The target was a diguanylate cyclase from Gammaproteobacteria, possibly a single domain of it.

Target sequence: MHIDHINISAPKAVLAIEKDFFCKVFQLAIGYRPNFSRNGYWLYATQTDSKDKNALVHLTESDEHSASPVKHYLDHVAFQLTGLARLLAKLDELGISYRTDSLPDIVMTQVFFTSPAGIGLEANFLNEIISP

Starting antibody Fv, with heavy (H:) and light (L:) chains each numbered sequentially: VH: QVQLVQSGAEVKKPGASVKVSCKGSGYTLLYSTIHWVRQAPGQRLEWIGEIEFGLQYTKYNQKFKGRVTLTVDISASTAYMELSSLRSEDTAVYYCARAAVTNYTYKFDIWGQGTLVTVSS VL: DVVMTQSPLSLPVTPGEPASISCRSSQSLLNEFGRNTLNWYLQKPGQSPQLLIYGASNRASGVPDRFSGSGSGTDFTLKISRVEAEDVGVYYCMQSLQLPFTFGQGTKVEIK

The predicted pose of the binder on its target:
């Protein structure tokens, strides 16, 4: 068993920003999506292995969802990546707020930030550390 | 090239309103919070308020209670500050700035060029 | 409101010499995560402010290493190890611990 995808539902304007955010920060690409009655995007990993494309993030247009300043019980979703220095440079370039933590016992760096729709996110990097 | 471009100088009479725009180039504003700061002649910088560009939550300096409104136009990549019931002491240069929080500390890393608002009878 | 007090308010300097600017806050600027919520900005003549230092001691991108920030709690210092002609302008500290964010009076640095 594995997680197939996450779905984020938001009004049209917020969803467009969310799509751009995931494409820029996580290097995802818009791909095939069935012709559903609700508008949206399926975002695919841009792996060099072209065998199986995976739509990791589904975005669904919904006027029934709204942002909330109250923390949700679902605190964040984590993605394991490579290229810590590139991610931090991209976050700085885009003006995205973030924090970093180190887990020295397993040699992992964590980067925590929030999507434009208010979704808590973690990018983590095995065997990569922040250069002094 | 990343920059914030503000609307031009304004001359207003007491009691009028002014709306200053702040347009980001590229993706400058989309993922951040926009702050507004002013500087009256010979005075220190004064924080007016902030707006989250995506979620549009606002916070205001209580000093400006009821006179300031911050808005955004997402499709135009533009933030706006409207100040109403103008007084002569509102004469200042008004700045917009992009903010981010890195490891629990704020930084205003990109500033607009400033907009002079003159309030005179 | 948190009161920010800078000294000196005027600092004539000779190029090549060090300079030091003090900023004091009316309360500790340490947040609940142990970080000092103090920034330094430079406003060069005719320009908008630019970020020099955030979190008391972190240089912003593109800021020369002759600028350094130090201090904790209520007392902070900006140092310029060797002043250059391009460093003239007004230096401001700003606290971001609580709203409203507040600035010091400014320190005007000018060439003697």

All complexes described here were modeled, so every binding outcome is a prediction rather than a measurement.

The first mutant, H:p.Leu30Ser/H:p.Ser32Asn in CDR-H1, was predicted to bind better than the starting design. H:Ser30 settled against target Ile17, which the leucine had only grazed. H:Ser32 had rested on target Gly95, whereas the longer asparagine hydrogen-bonded to the backbone of Leu94 and Gly95. These gains apparently outweighed the loss of H:Tyr27 packing on target Lys24 and of the H:Lys107 salt bridge to target Asp92. Neither mutation could be credited alone, and both were carried forward as the reference.

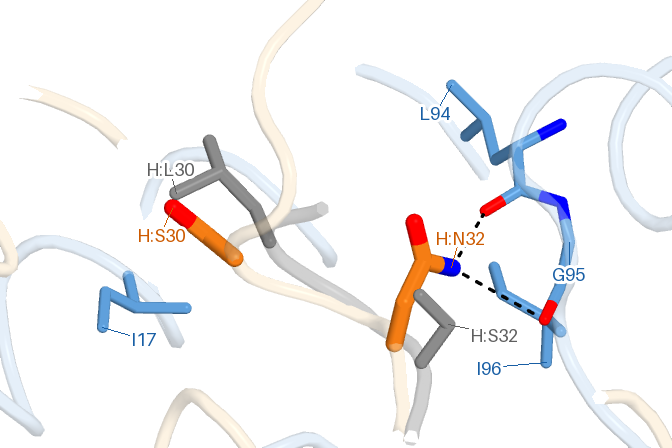
H:p.Leu30Ser/H:p.Ser32Asn near target Ile17, Leu94, Gly95 and Ile96, with old side chains gray, new ones orange and target residues blue. Dashes in these pictures mark polar contacts in a single prediction; the description keeps to bonds found in a majority of the models.

In CDR-H3, H:p.Val101Ser was predicted to be neutral. Serine kept the hydrogen bonds to target Ser97 and Tyr98, which came from the binder's backbone and so probably depended little on the side chain. Elsewhere, H:Ile74 gained contact with target Ala13, and H:Ala100 with target Gly95, without evident benefit. The reference kept valine.

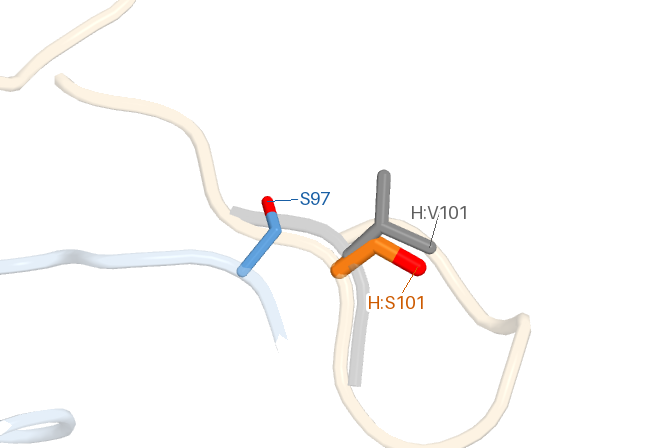
H:p.Val101Ser beside target Ser97.

H:p.Tyr31His made the antibody far less likely to bind, by the model. In the reference, this CDR-H1 tyrosine lay among target Ile17, Asp20, Phe21, Lys24, Leu94, Ile96 and Pro116, hydrogen-bonding to Asp20 and the Phe21 backbone. The mutant could not be placed reliably on the target, so its contacts were unknown. A smaller, more polar ring plausibly suited this largely hydrophobic pocket poorly.

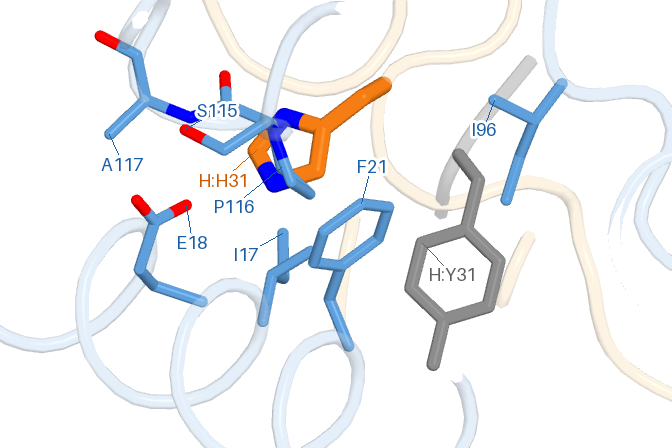
H:p.Tyr31His laid onto the reference pose, near target Ile17, Phe21, Ile96 and Pro116.

The pair H:p.Asn32Ser/H:p.Gly54Pro was predicted to be tolerated, leaving the reference unchanged. Restoring serine removed the hydrogen bonds to target Leu94 and Gly95, and H:Tyr31 lost its bond to target Phe21. In CDR-H2, proline packed against target Ile17 and Pro116, where glycine had made only glancing contact with Val14 and Ile17. The new packing may have offset the lost bonds, or both mutations may have mattered little.

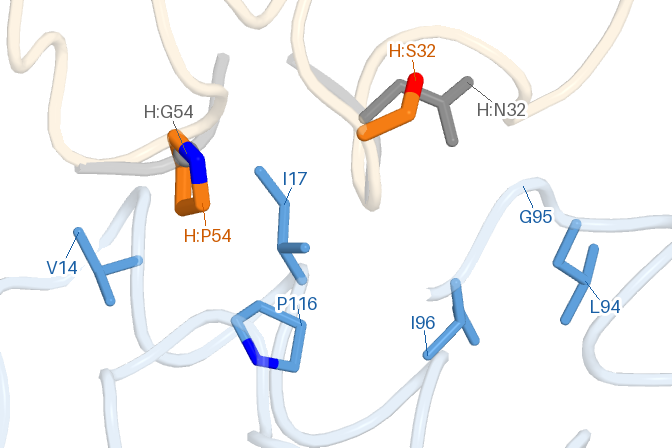
H:p.Asn32Ser/H:p.Gly54Pro with target Val14, Ile17, Leu94, Gly95 and Pro116.

H:p.Tyr31Phe was predicted to be beneficial and became the reference. Phenylalanine gave up the hydrogen bonds to target Asp20 and Phe21 but preserved all of the ring's packing. H:Ile74 also reached target Ala13, while H:Leu55 left target Ala67. Burying a hydroxyl requires stripping away its water, and the tyrosine's hydrogen bonds may not have repaid that cost.

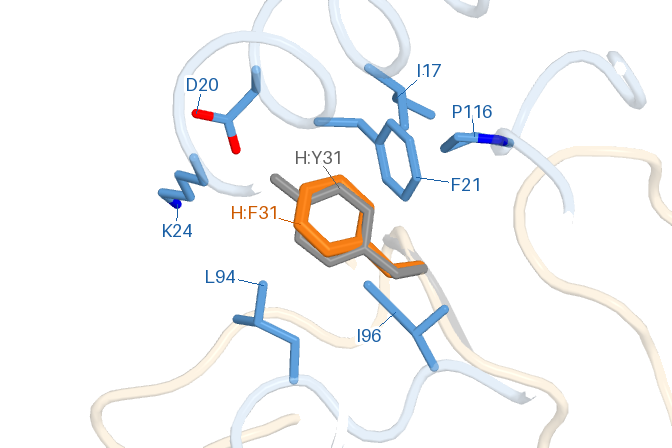
H:p.Tyr31Phe among target Ile17, Asp20, Phe21, Lys24, Leu94, Ile96 and Pro116.

With H:p.Leu55Tyr in CDR-H2, the antibody was predicted to bind worse. Leucine had lain against target Ala117; tyrosine kept that contact, reached Ala67 and hydrogen-bonded to the backbone of Pro116 and Ala117. However, H:Phe31, H:Tyr57 and H:Ile74 lost their packing on target Lys24, Pro69 and Ala13, respectively. The larger ring seemed to gain its contacts at the expense of the surrounding fit, and leucine stayed.

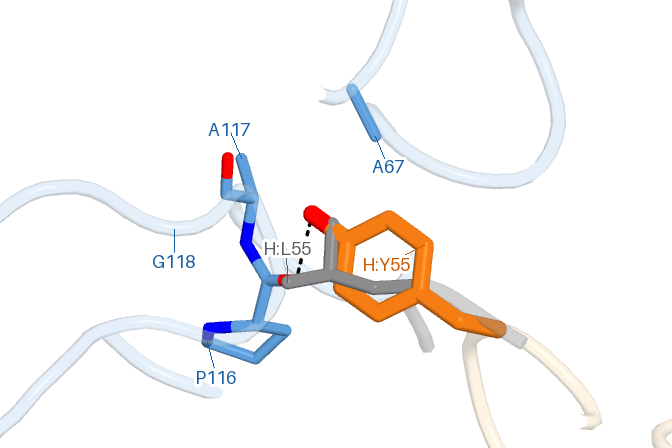
H:p.Leu55Tyr near target Ala67, Pro116, Ala117 and Gly118.

H:p.Leu55Trp/H:p.Tyr104Gln was predicted to be strongly deleterious. Tryptophan spread beyond target Ala117 onto Ala67 and Pro116, bonding to the latter's backbone, but H:Tyr57 lost target Pro69 and H:Ile74 lost target Ala13 and Ile17. In CDR-H3, H:Tyr104 had packed against and hydrogen-bonded to target Arg99, which glutamine scarcely reached. Aromatic rings pair well with arginine, so losing this one may have compounded the effect of bulk at H:55, although the two were not separated.

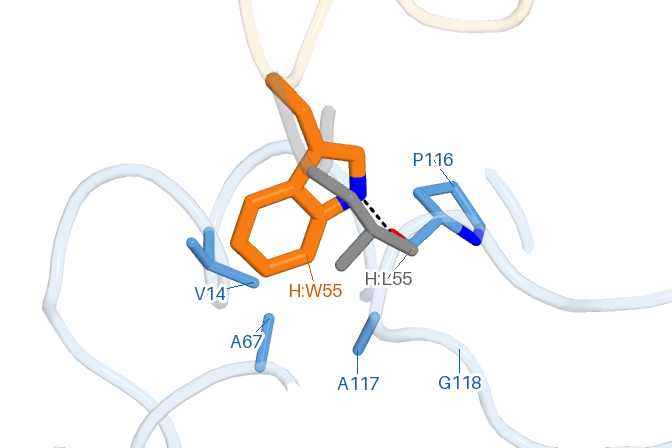
H:p.Leu55Trp near target Val14, Ala67, Pro116 and Ala117.

Predicted binding worsened with H:p.Ser30Pro/H:p.Tyr57Asp. Proline maintained the serine's contact with target Ile17. In CDR-H2, H:Tyr57 had bonded to the backbone of target Ser68 and leaned on Pro69, whereas aspartate found no lasting partner. A short, charged side chain was probably a poor match for that target proline, though a stiffer CDR-H1 could also have contributed.

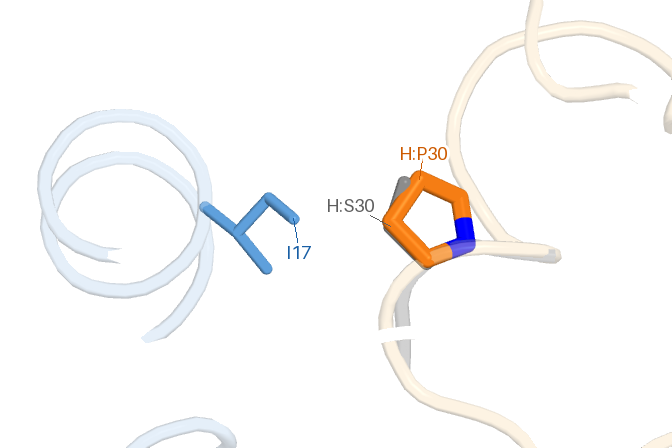
H:p.Ser30Pro beside target Ile17.

The mutant H:p.Phe31Trp/H:p.Asn103Glu was much less likely to bind, by the model. Tryptophan hydrogen-bonded to the backbone of target Ile17 but no longer packed against Ile17 or Ile96. In CDR-H3, glutamate retained the asparagine's contacts with target Tyr98, Arg99 and Thr100. Elsewhere, H:Tyr27 lost its bond to the target Leu94 backbone, and H:Ile74 left target Ala13. An oversized ring, a new charge at the interface, or both could have been responsible.

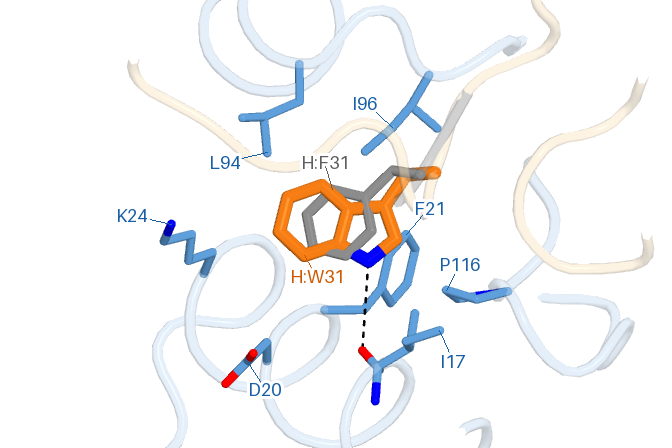
H:p.Phe31Trp among target Ile17, Phe21, Leu94, Ile96 and Pro116.

H:p.Thr102Ile/L:p.Phe33Tyr was predicted to be advantageous, and both mutations entered the reference. In CDR-H3, isoleucine lay against target Tyr98 just as threonine had, while neither aromatic residue at L:33, in CDR-L1, touched the target consistently. The contacts therefore did not explain the gain. A more hydrophobic neighbor might have suited the target's Tyr98 ring, but an indirect light-chain effect remained possible.

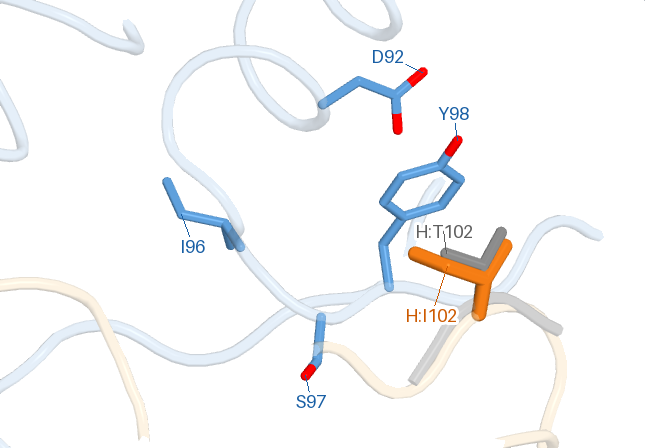
H:p.Thr102Ile near target Asp92, Ile96, Ser97 and Tyr98.

The prediction for H:p.Tyr57Thr was neutral, and the reference kept tyrosine. The ring had covered target Ala67, Ser68 and Pro69 and bonded to the Ser68 backbone. Threonine held only Pro69, and H:Leu55 also lost target Ala117. The ring and its hydrogen bond thus appeared dispensable.

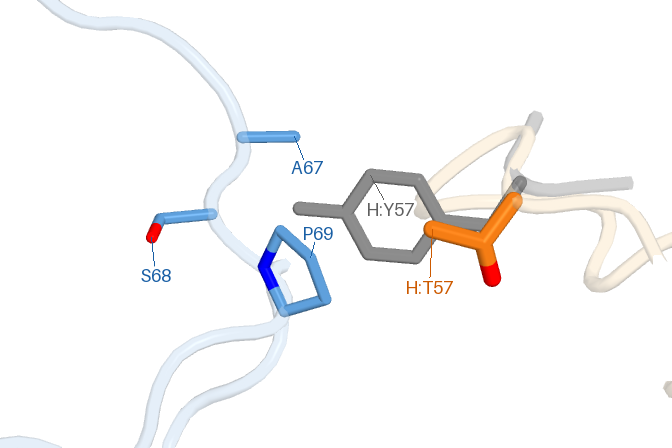
H:p.Tyr57Thr beside target Ala67, Ser68 and Pro69.

H:p.Arg98Lys, at the base of CDR-H3, was predicted to be severely damaging. Arginine had hydrogen-bonded to the backbone of target Asp92 and Glu93, at the end of a helix, and rested on Gly95. Lysine merely brushed Gly95, and H:Phe31 lost contact with target Lys24. Because the charge was conserved, what mattered was probably the reach and shape of the guanidinium group, which can donate to neighboring carbonyls simultaneously.

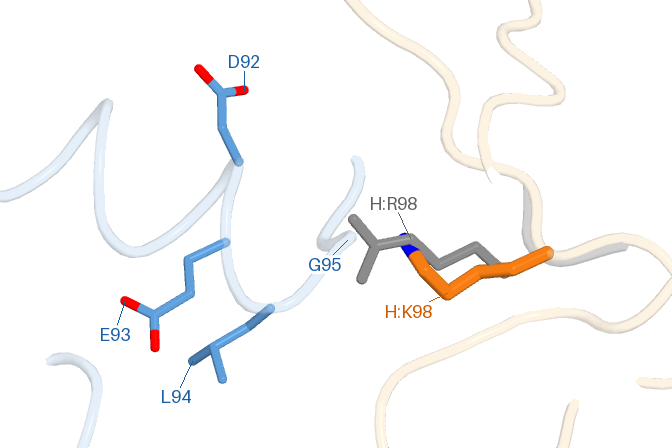
H:p.Arg98Lys near target Asp92, Glu93, Leu94 and Gly95.

The antibody carrying H:p.Asn103Leu was predicted to bind far worse. Asparagine had paired backbone to backbone with target Tyr98, packed against Arg99 and hydrogen-bonded to both the backbone and side chain of Thr100. Leucine kept only a faint contact with Tyr98, and H:Tyr27 lost its bond to target Leu94. As leucine is similar in size but nonpolar, a polar side chain seemed necessary to hold the loop against this strand.

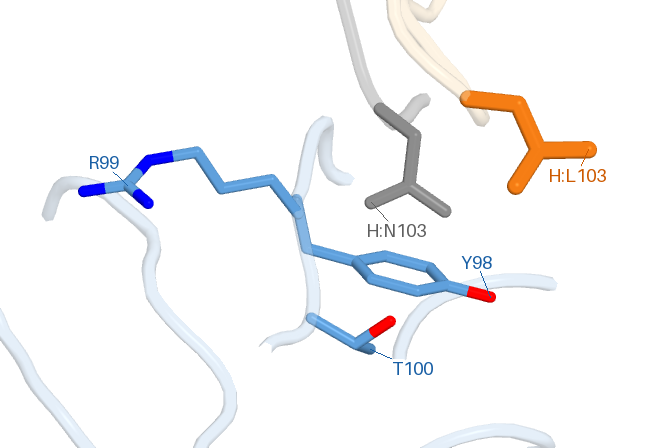
H:p.Asn103Leu beside target Tyr98, Arg99 and Thr100.

In CDR-H3, H:p.Ala99Leu was predicted to be deleterious. Alanine had only skimmed target Gly95, and leucine touched Gly95 and Ser97 just as lightly, so the contacts offered no clear explanation. The added bulk may have crowded the antibody's own loop.

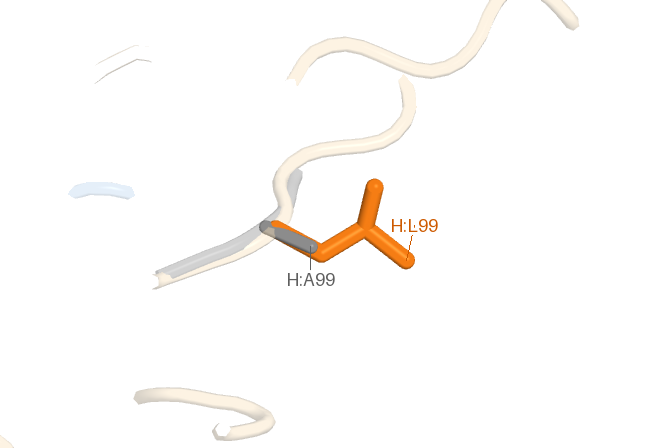
H:p.Ala99Leu, with no target residue close enough to be drawn.

H:p.Tyr57Leu/H:p.Val101Ala was predicted to be tolerated, without displacing the reference. Leucine gave up the tyrosine's contacts with target Ala67 and Ser68 but stayed on Pro69, while alanine preserved the valine's backbone bonds to target Ser97 and Tyr98. Both observations agreed with the earlier single mutants at these positions.

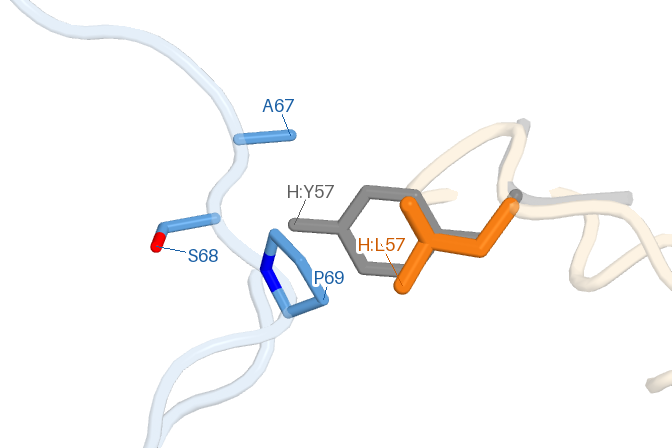
H:p.Tyr57Leu beside target Ala67, Ser68 and Pro69.

The best design overall carried H:p.Leu30Ser/H:p.Tyr31Phe/H:p.Ser32Asn/H:p.Thr102Ile/L:p.Phe33Tyr. It was predicted to bind far better than the starting antibody, with a confidently modeled interface.

Final sequence: VH: QVQLVQSGAEVKKPGASVKVSCKGSGYTLSFNTIHWVRQAPGQRLEWIGEIEFGLQYTKYNQKFKGRVTLTVDISASTAYMELSSLRSEDTAVYYCARAAVINYTYKFDIWGQGTLVTVSS VL: DVVMTQSPLSLPVTPGEPASISCRSSQSLLNEYGRNTLNWYLQKPGQSPQLLIYGASNRASGVPDRFSGSGSGTDFTLKISRVEAEDVGVYYCMQSLQLPFTFGQGTKVEIK

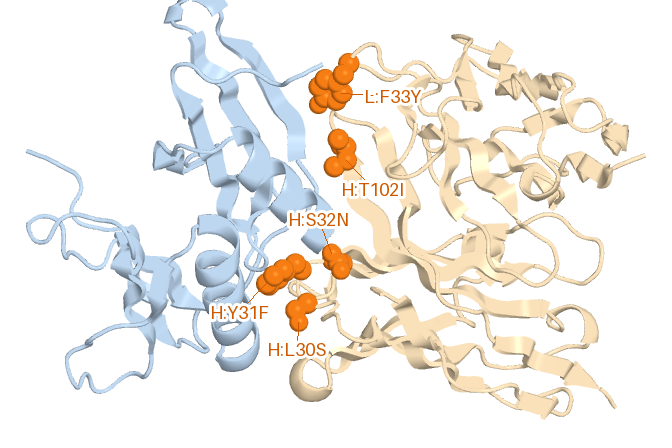
The whole final complex, with the target pale blue, the binder pale orange and side chains that differ from the start as orange spheres.

Against this target, the predictions favored a heavy-chain interface resting on H:Phe31, H:Arg98 and H:Asn103. The pocket around target Ile17, Phe21, Leu94 and Ile96 was best served by a nonpolar phenyl ring, the helix end at Asp92 and Glu93 by arginine, and the strand from Tyr98 to Thr100 by a neutral, hydrogen-bonding amide. H:Ser30, H:Asn32, H:Ile102 and H:Tyr104 supplied supporting contacts, although the evidence for each came only from paired mutations.

H:101, which bonded through its backbone, accepted small side chains, and H:57 accepted uncharged ones that still reached target Pro69. The predictions disfavored histidine at H:31, lysine at H:98, leucine at H:99 or H:103, and a large aromatic ring at H:55, even when it added contacts. Tryptophan at H:31 and acidic residues at H:57 or H:103 were also suspect, though none was tested alone.